A methionine at the very start of the target chain marks one edge of the binding site, where a β-strand runs beside a helix and a loop bearing adjacent phenylalanines. The target was a bacterial transcription activator effector binding domain-containing protein from Kurthia, and the binder was a 63-residue miniprotein. Every structure and binding effect described here was predicted by computation, not measured.

Target sequence: MYVRIENHHGFIIKGFRSQIVGLEDFSRARKKLLNSLDKININPRVTYGVILSPQSDMLTVEAYIAGIIGNSSMTLNGMQEVLISSGRYVIASMGNETYDVFELLTSLRDAAFFRFRQAPIVEKYIRNTETGECDIELWVPIE

Starting binder sequence: MRYTLDVRKLPSGRLRYSVRRTDSRRPVAIFESEDTPDDIRIVLGYVAYLFRGSRIRIVILEN

A model of the two together, with the target as the first chain:
């Protein structure tokens, strides 16, 4: 596990909104994104998962947006835009191993050693050209 | 179990923190931050949480 604290510029994600009931819904949402992009011959190296939570409860997931950088010239029917705010993030690199996002978020909440920003939690999936597997980063917005 | 936290300043001026078992050279976790009191506090707090119930020896490495 590799964890870093970095400042990043804001950016826009375009993607498909999904409801999350269990952990399998995250991978299902990502598969929908990739299948939709494949139909128009787009095979991105980087994809994102945006975790939308109600108000001050970061551990409750209202929705999930699987998407790509919104500055592309492409827009598909049903895509929504979401702003990833500029600022400071705790970034955890999980490698290509499966992780439980709820366990990680609970661990961060229980640690109580920093203040969360009111901004979405972001997953960044980076395709490894050597193995074809994705390296996963979790971006947690902090003050 | 006993852990060692190695802290080293990188050429960039950022800090690198390596948590390893004291009898091992292989890190089990790596952290990186700016060399600021706020970032250092966040990293040390998270290390203390992740390895709670263990003894941690802190070593400042010089180049």
């Amino acid at each position: 596990m590799y964890v870093r604290i970095e400042n990043h510029h804001g950016f826009i994600i375009k993607g498909f909104r999904s409801q999350i009931v269990g952990l399998e819904d995250f991978s299902r949402a990502r598969k929908k994104l990739l299948n939709s992009l494949d139909k128009i011959n787009i095979n991105p190296r980087v994809t994102y998962g945006v975790i939308l939570s109600p108000q001050s409860d970061m551990l409750t997931v209202e929705a999930y947006i699987a998407g790509i950088i919104g500055n592309s010239s492409m827009t598909l029917n049903g895509m929504q835009e979401v702003l990833i705010s500029s600022g400071r993030y705790v970034i955890a690199s999980m490698g290509n191993e499966t992780y439980d996002v709820f366990e990680l978020l609970t661990s961060l909440r229980d640690a109580a050693f920093f203040r969360f920003r009111q901004a979405p939690i972001v997953e960044k999936y980076i395709r490894n050209t050597e193995t074809g597997e994705c390296d996963i980063e979790l971006w947690v917005p902090i003050e | 179990m006993r852990y060692t936290l190695d802290v080293r300043k990188l050429p960039s001026g950022r800090l690198r923190y390596s948590v390893r078992r004291t009898d091992s050279r292989r890190p089990v976790a790596i952290f990186e931050s700016e060399d600021t009191p706020d970032d250092i506090r966040i990293v040390l707090g998270y290390v203390a949480y992740l390895f709670r119930g263990s003894r941690i020896r802190i070593v400042i490495l010089e180049n």

In the starting model, the binder's third strand paired with the target's first, through backbone hydrogen bonds from binder Ile30 and Glu32 to target Met1, Val3 and Ile5. The binder's helix covered the neighbouring hydrophobic surface and formed salt bridges with target Arg88. Each design was made from, and compared with, the current lead, initially the starting binder. All substitutions were in the binder.

## Design 1: Val43 to Ile

Val43, a helix residue that only grazed target Ile5, was changed to Ile. The substitution was predicted to be very helpful, and this design became the current lead. Ile43 packed against target Ile5, suggesting that the extra carbon closed a small hydrophobic gap while preserving the branched shape of valine.

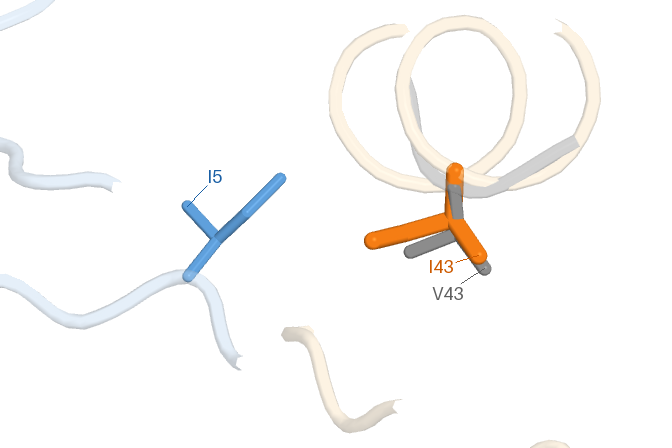
Val43 to Ile beside target Ile5, with the old side chain in gray, the new one in orange and target residues in blue. Each close-up shows one of several predicted models, with close polar atoms joined by dashes; the description keeps to bonds found in a majority of the models.

## Design 2: Phe31 to Lys and Gly45 to Leu

Phe31 to Lys replaced a third-strand ring resting on target Val3, while Gly45 to Leu enlarged a helix position that brushed target Phe113. Together they were predicted to be very harmful and were dropped. No reliable binding arrangement emerged. Burying a charge or crowding target Phe113 could each have been responsible.

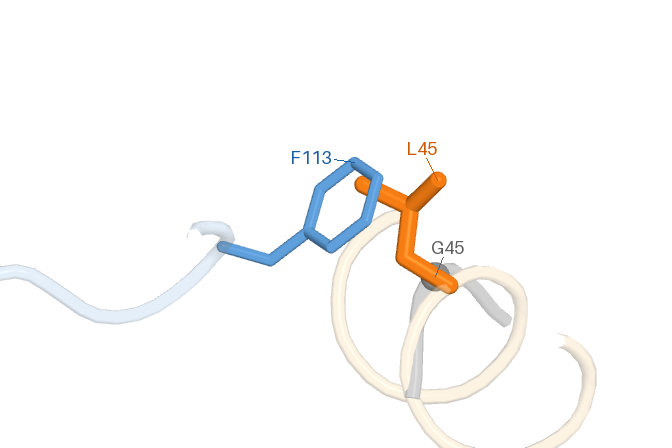
Gly45 to Leu near target Phe113, with the variant superimposed on the earlier design's pose.

## Design 3: Phe31 to Tyr

Phe31 to Tyr added a hydroxyl to the ring that lay against target Val3. This was predicted to be strongly harmful, and the current lead stood. The ring still met Val3, but binder Ile30 lost its backbone hydrogen bond to target Met1, and binder Glu32 came close to the like-charged target Glu6. A poorly accommodated hydroxyl may have shifted the paired strands.

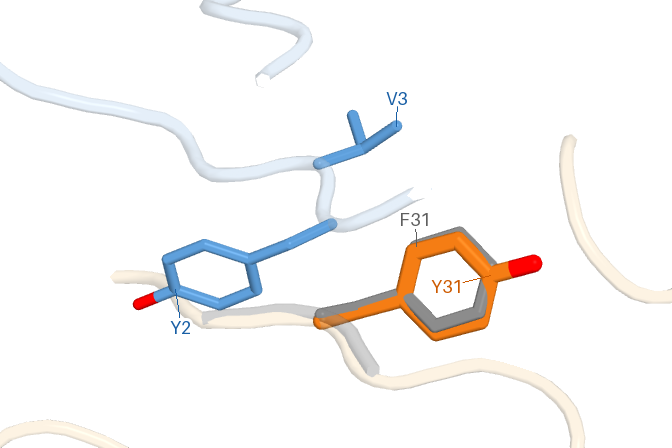
Phe31 to Tyr, shown with target Tyr2 and Val3.

## Design 4: Ile30 to Ala and Gly45 to Ala

Ile30 to Ala trimmed a strand residue that packed against target Tyr2 and shared backbone hydrogen bonds with target Met1 and Val3. Gly45 to Ala added a methyl where the helix skimmed target Phe113. The pair was predicted to be highly harmful and was not kept. Ala45 reached Phe113 and Ala30 still touched Tyr2, but the bond to Met1 disappeared, as did the salt bridge from binder Asp38 to target Arg88. Binder Glu32 also approached target Glu6. Either substitution could have displaced the binder.

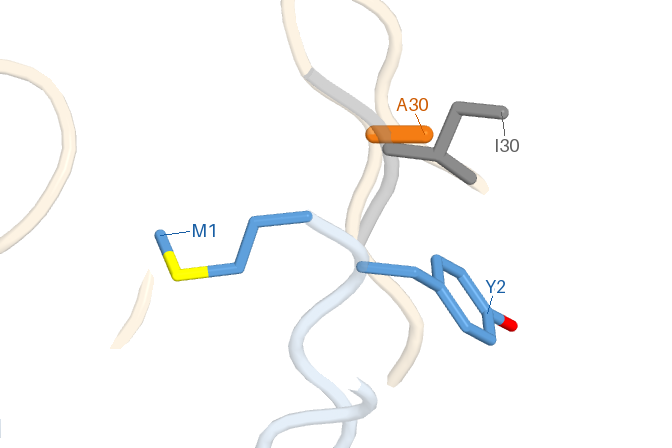
Ile30 to Ala next to target Met1 and Tyr2.

## Design 5: Glu32 to Gly and Arg41 to Lys

Glu32 to Gly was combined with Arg41 to Lys. Glu32 had packed against and hydrogen-bonded to target Tyr2 while its backbone paired with target Val3 and Ile5; Arg41, on the helix, had scarcely reached target Phe113. Predicted to be very harmful, the combination was set aside. The complex could not be modelled with confidence. Glycine's flexibility may have loosened the pairing strand, although its effect was not isolated.

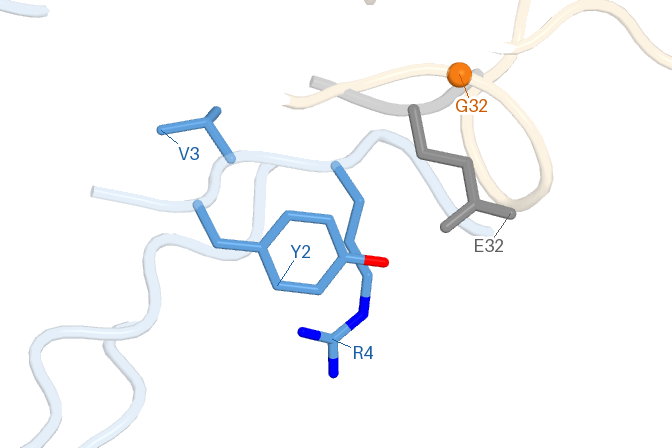
Glu32 to Gly, overlaid on the earlier design's pose, with target Tyr2, Val3 and Arg4.

## Design 6: Asp39 to Thr

Helix residue Asp39, which touched target Ile5 and formed a salt bridge with target Arg88, became Thr. The effect was predicted to be strongly harmful, so Asp39 stayed. Thr39 made only glancing contact with either partner, and binder Glu32 moved near target Glu6. A neutral side chain cannot replace a carboxylate in a salt bridge, which probably explained much of the loss.

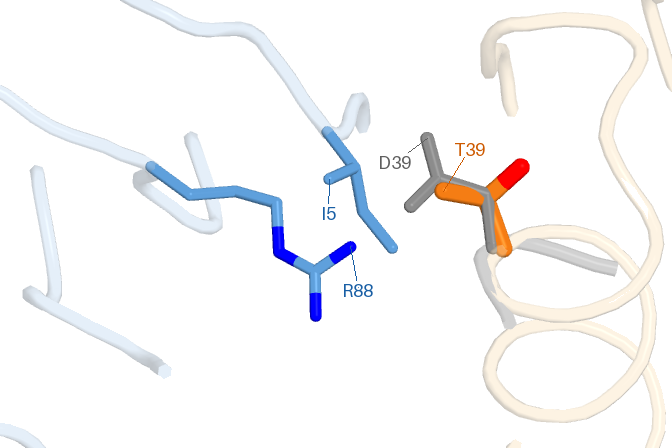
Asp39 to Thr, with target Ile5 and Arg88.

## Design 7: Ser33 to Tyr

Ser33 to Tyr altered a third-strand residue that sat against target Ile5. It was predicted to be very harmful, leaving the current lead in place. The model gave no dependable placement for the binder, so the cause was uncertain, but a space suited to serine may have been too small for an aromatic ring.

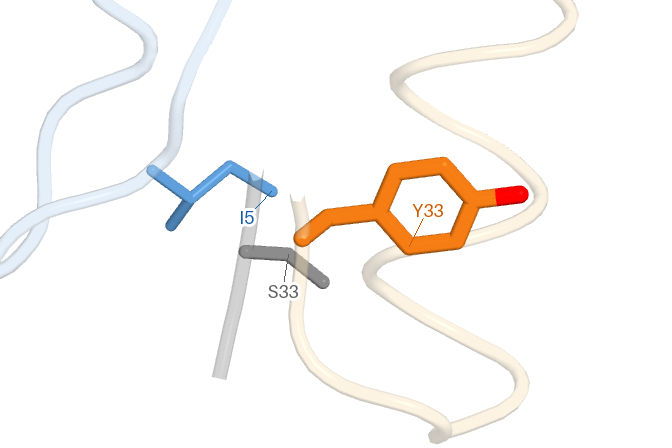
Ser33 to Tyr near target Ile5.

## Design 8: Phe31 to Met and Asp38 to Glu

Phe31 to Met changed the strand's contact with target Val3, and Asp38 to Glu lengthened a helix side chain salt-bridged to target Arg88. This design was predicted to be severely harmful to binding and was discarded. No trustworthy interface was obtained. Preserving hydrophobicity and charge was apparently insufficient, and shape or reach may have mattered at either position.

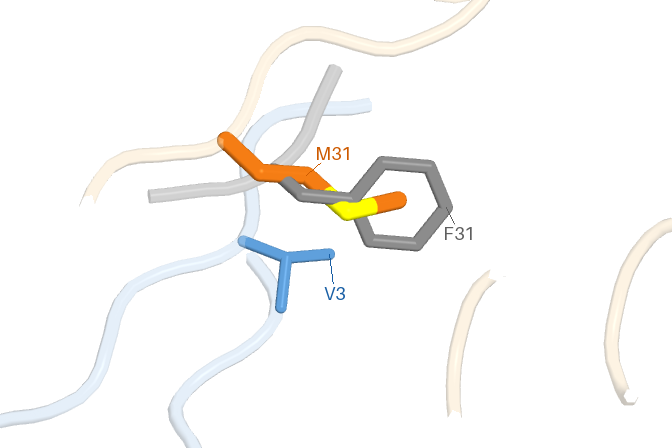
Phe31 to Met beside target Val3.

## Design 9: Asp39 to Phe

Asp39 to Phe put an aromatic ring where the helix met target Ile5 and Arg88. The substitution was predicted to be highly harmful and was not carried forward. The binder's position became uncertain. As with threonine, loss of the charge facing Arg88 was a likely cause, perhaps compounded here by bulk.

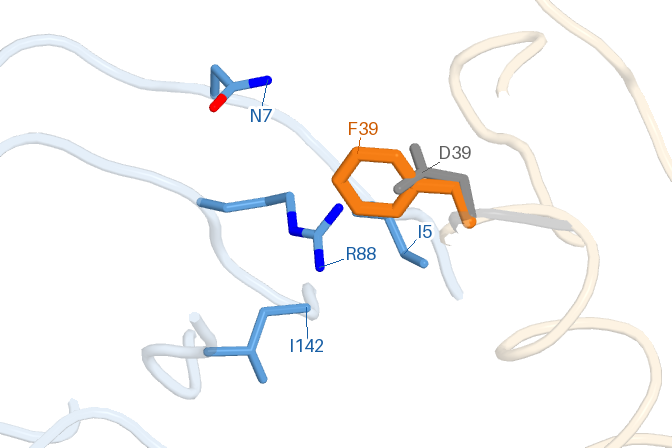
Asp39 to Phe, placed on the earlier design's pose, among target Ile5, Asn7, Arg88 and Ile142.

## Design 10: Arg52 to Lys

Arg52, in the loop after the helix, had no persistent target contact and was changed to Lys. This was predicted to be harmful, and arginine was retained. Lys52 likewise found no lasting partner. Binder Tyr49 gained contact with target Phe113, while binder Tyr46 lost contact with target Leu108. These indirect changes did not clearly explain the result.

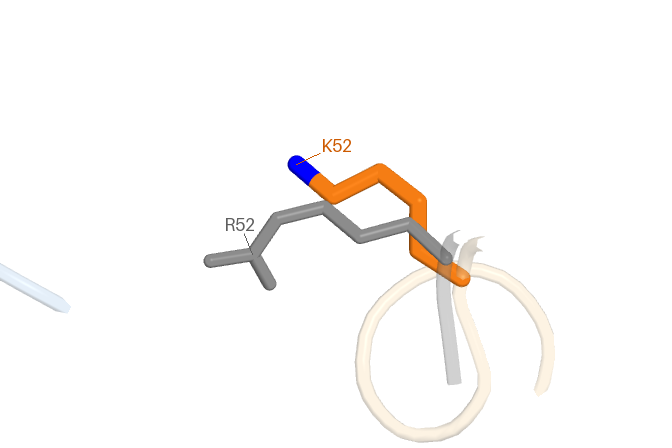
Arg52 to Lys, with no target residue near enough to be drawn.

## Design 11: Phe31 to Leu

Phe31 to Leu exchanged the ring on target Val3 for a branched aliphatic group. The exchange was predicted to be very harmful, and the current lead was unchanged. Leu31 still touched Val3, but binder Arg14 and Glu32 lost their hydrogen bonds to the backbone of target Ile5, and binder Tyr46 traded target Leu108 for Val90. Taken with the tyrosine variant, this suggested that phenylalanine's particular shape helped keep the strands aligned.

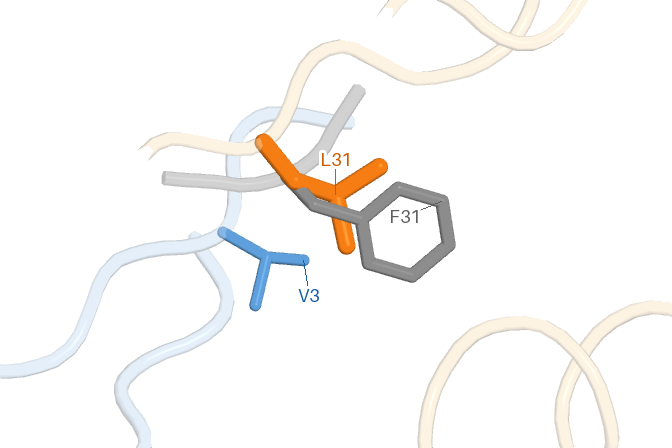
Phe31 to Leu against target Val3.

## Design 12: Glu32 to Tyr

Glu32 to Tyr replaced the side chain engaging target Tyr2, at a position whose backbone paired with target Val3 and Ile5. It was predicted to be strongly harmful and was dropped. No well-defined complex resulted. Since tyrosine generally suits β-strands, the cause may have been crowding beside Tyr2 or loss of glutamate's polar interactions.

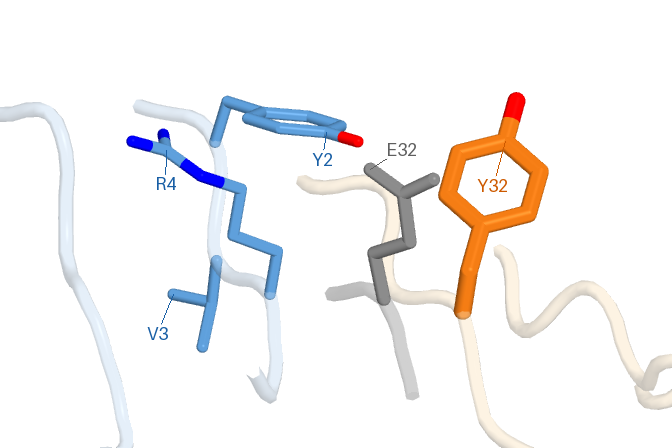
Glu32 to Tyr alongside target Tyr2, Val3 and Arg4.

## Design 13: Ile30 to Met and Ser33 to Trp

Ile30 to Met and Ser33 to Trp both altered the third strand, where Ile30 contacted target Met1, Tyr2 and Val3, and Ser33 contacted target Ile5. Jointly they were predicted to be very harmful, and neither was kept. The binder could not be placed reliably. Excess bulk at position 33 would agree with the earlier tyrosine result, though Met30 may have contributed.

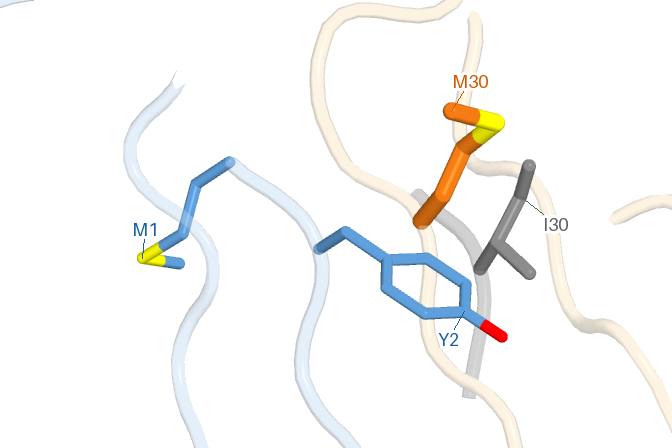
Ile30 to Met, with target Met1 and Tyr2.

## Design 14: Ile42 to Tyr

Helix residue Ile42, which lay against target Ile5 and Phe114, was changed to Tyr. The substitution was predicted to be harmless but offered no clear advantage, so the current lead remained. Tyr42 kept those contacts, added target Phe113 and Ile142, and hydrogen-bonded to the backbone of target Glu143. Binder Tyr46 also reached target Ser107, while binder Asp38 lost its salt bridge to target Arg88. The gains and costs may have cancelled.

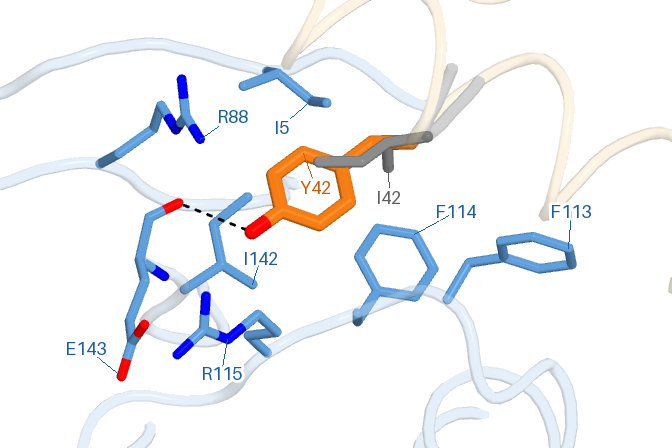
Ile42 to Tyr amid target Ile5, Arg88, Phe113, Phe114, Arg115, Ile142 and Glu143.

## Design 15: Leu50 to Phe

Leu50 to Phe enlarged a residue late in the helix that rested on target Met1. It was predicted to be helpful, and this design became the current lead. Phe50 retained Met1 and extended to target Met94 and Leu104. Binder Ala29 also met Met1, and binder Tyr46 gained target Val90 and Leu104. Fuller coverage of this hydrophobic patch probably outweighed the loss of binder Asp38's salt bridge and of binder Tyr49's contacts with target Asp110 and Ala111.

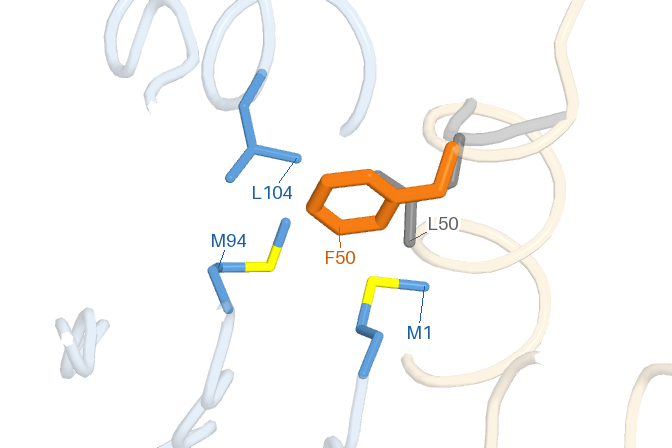
Leu50 to Phe with target Met1, Met94 and Leu104, the old binder superimposed on the new pose.

## Design 16: Phe31 to Thr and Tyr46 to Ala

Phe31 to Thr was paired with Tyr46 to Ala. Both original rings touched target Val3, and Tyr46, on the helix, also covered target Val90, Leu104 and Leu108. The pair was predicted to be severely harmful and was rejected. No credible bound arrangement remained. Removing both rings probably hollowed out the centre of the interface, but their separate shares were unknown.

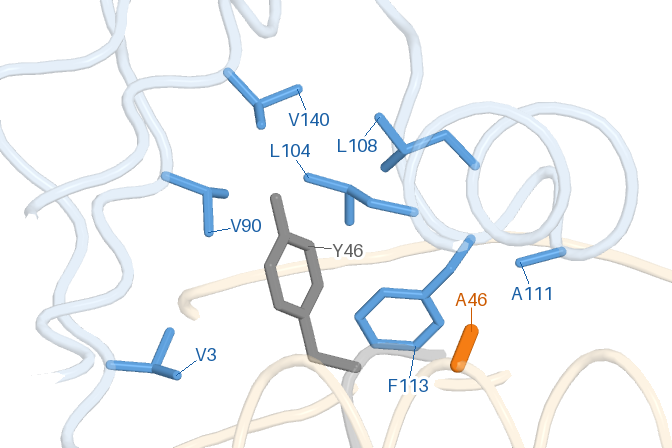
Tyr46 to Ala among target Val3, Val90, Leu104, Leu108, Ala111, Phe113 and Val140.

## Design 17: Arg41 to Ile

In the current lead, helix residue Arg41 lay along target Ala112 and Phe113 and hydrogen-bonded to the latter's backbone. Changing Arg41 to Ile was predicted to be very harmful, so arginine stayed. Ile41 hardly reached Phe113. Binder Tyr49 lost a hydrogen bond to target Glu103 and returned to target Asp110 and Ala111, while binder Glu32 and Tyr46 lost packing against target Tyr2 and Leu104, respectively. Arginine's long, hydrogen-bonding side chain may have helped position the helix.

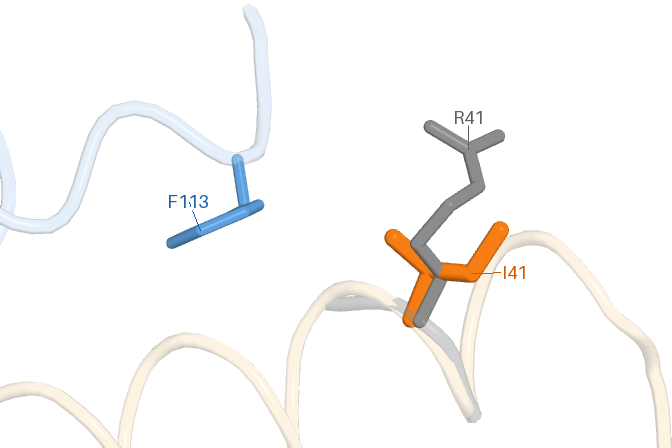
Arg41 to Ile near target Phe113, with the old binder overlaid on the new pose.

## Design 18: Arg14 to Gln and Arg52 to Gln

Arg14 to Gln changed a second-strand residue hydrogen-bonded to the backbone of target Ile5. Arg52 to Gln changed the loop residue, which by now formed a salt bridge with target Glu103. The combination was predicted to be harmless, roughly matching the current lead without replacing it. Neither glutamine held a target contact. Binder Glu32 lost its backbone bond to Ile5, binder Ser33 its packing there, and binder Tyr49 its hydrogen bond to Glu103. The contacts did not explain why these losses were tolerated.

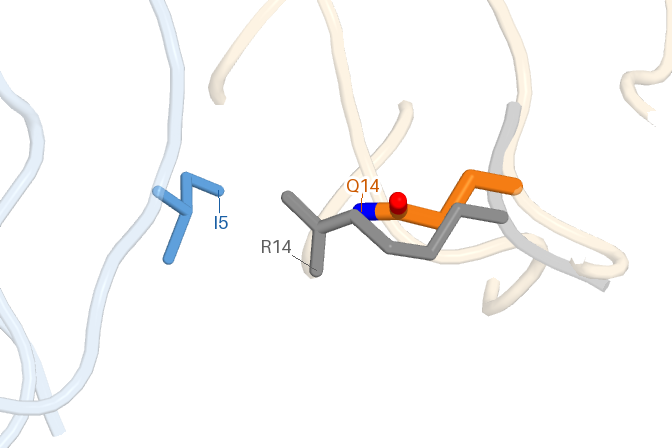
Arg14 to Gln beside target Ile5.

## Design 19: Ser33 to Gly and Tyr49 to Phe

Ser33 to Gly removed a strand side chain touching target Ile5. Tyr49 to Phe removed the hydroxyl from a helix residue that hydrogen-bonded to target Glu103 and packed against target Glu103, Leu104 and Ser107. Together they were predicted to be helpful, and both entered the current lead. Gly33 only brushed Ile5, while Phe49 kept the ring's packing without the hydrogen bond. A less polar ring may have been easier to bury, or glycine may have eased the strand's fit; neither effect was isolated.

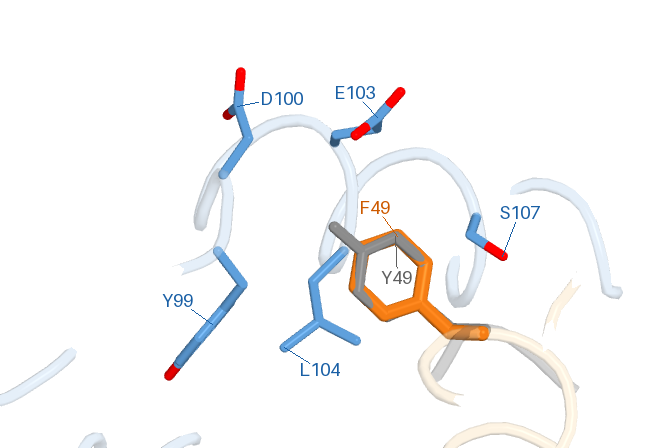
Tyr49 to Phe with target Tyr99, Asp100, Glu103, Leu104 and Ser107.

## The final design

Design 19 was the best overall, carrying Ser33 to Gly, Val43 to Ile, Tyr49 to Phe and Leu50 to Phe. It was predicted to be far better than the starting binder, and its interface was modelled with confidence.

Final binder sequence: MRYTLDVRKLPSGRLRYSVRRTDSRRPVAIFEGEDTPDDIRIILGYVAFFFRGSRIRIVILEN

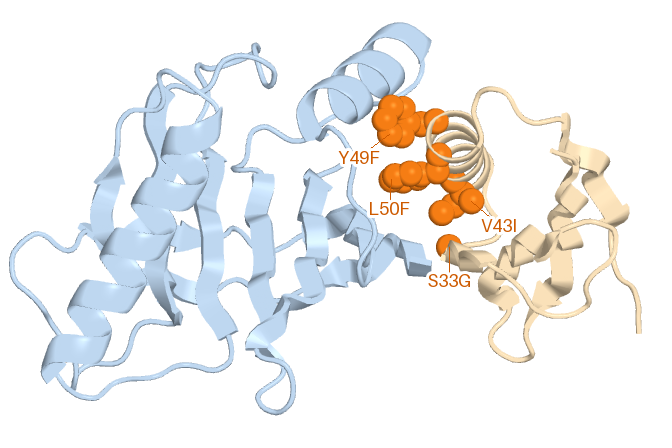
The whole final complex, with the target in pale blue, the binder in pale orange and side chains that differ from the start as orange spheres.

## What the target wants from a binder

The predictions favored a binder strand paired with target Met1, Val3 and Ile5, carrying Ile30 and Glu32 against target Tyr2, Phe31 against target Val3, and a small residue at position 33. On the binder's helix, they favored close hydrophobic packing: Ile43 on target Ile5, Tyr46 across target Val3, Val90, Leu104 and Leu108, an aromatic ring at position 49 along the target helix, and Phe50 by target Met1 and Met94. Binder position 42 accepted either Ile or Tyr.

Among the helix's charged residues, the predictions favored Asp39 opposite target Arg88 and Arg41 beside target Phe113. Elsewhere in the binder, Arg14 and Arg52 could become glutamine together, although Lys52 was unfavorable in an earlier lead. The main things to avoid, by these predictions, were replacing binder Phe31 even with a similar residue, placing large rings at positions 32 or 33, removing the charge at 39, and putting a short hydrophobic side chain at 41.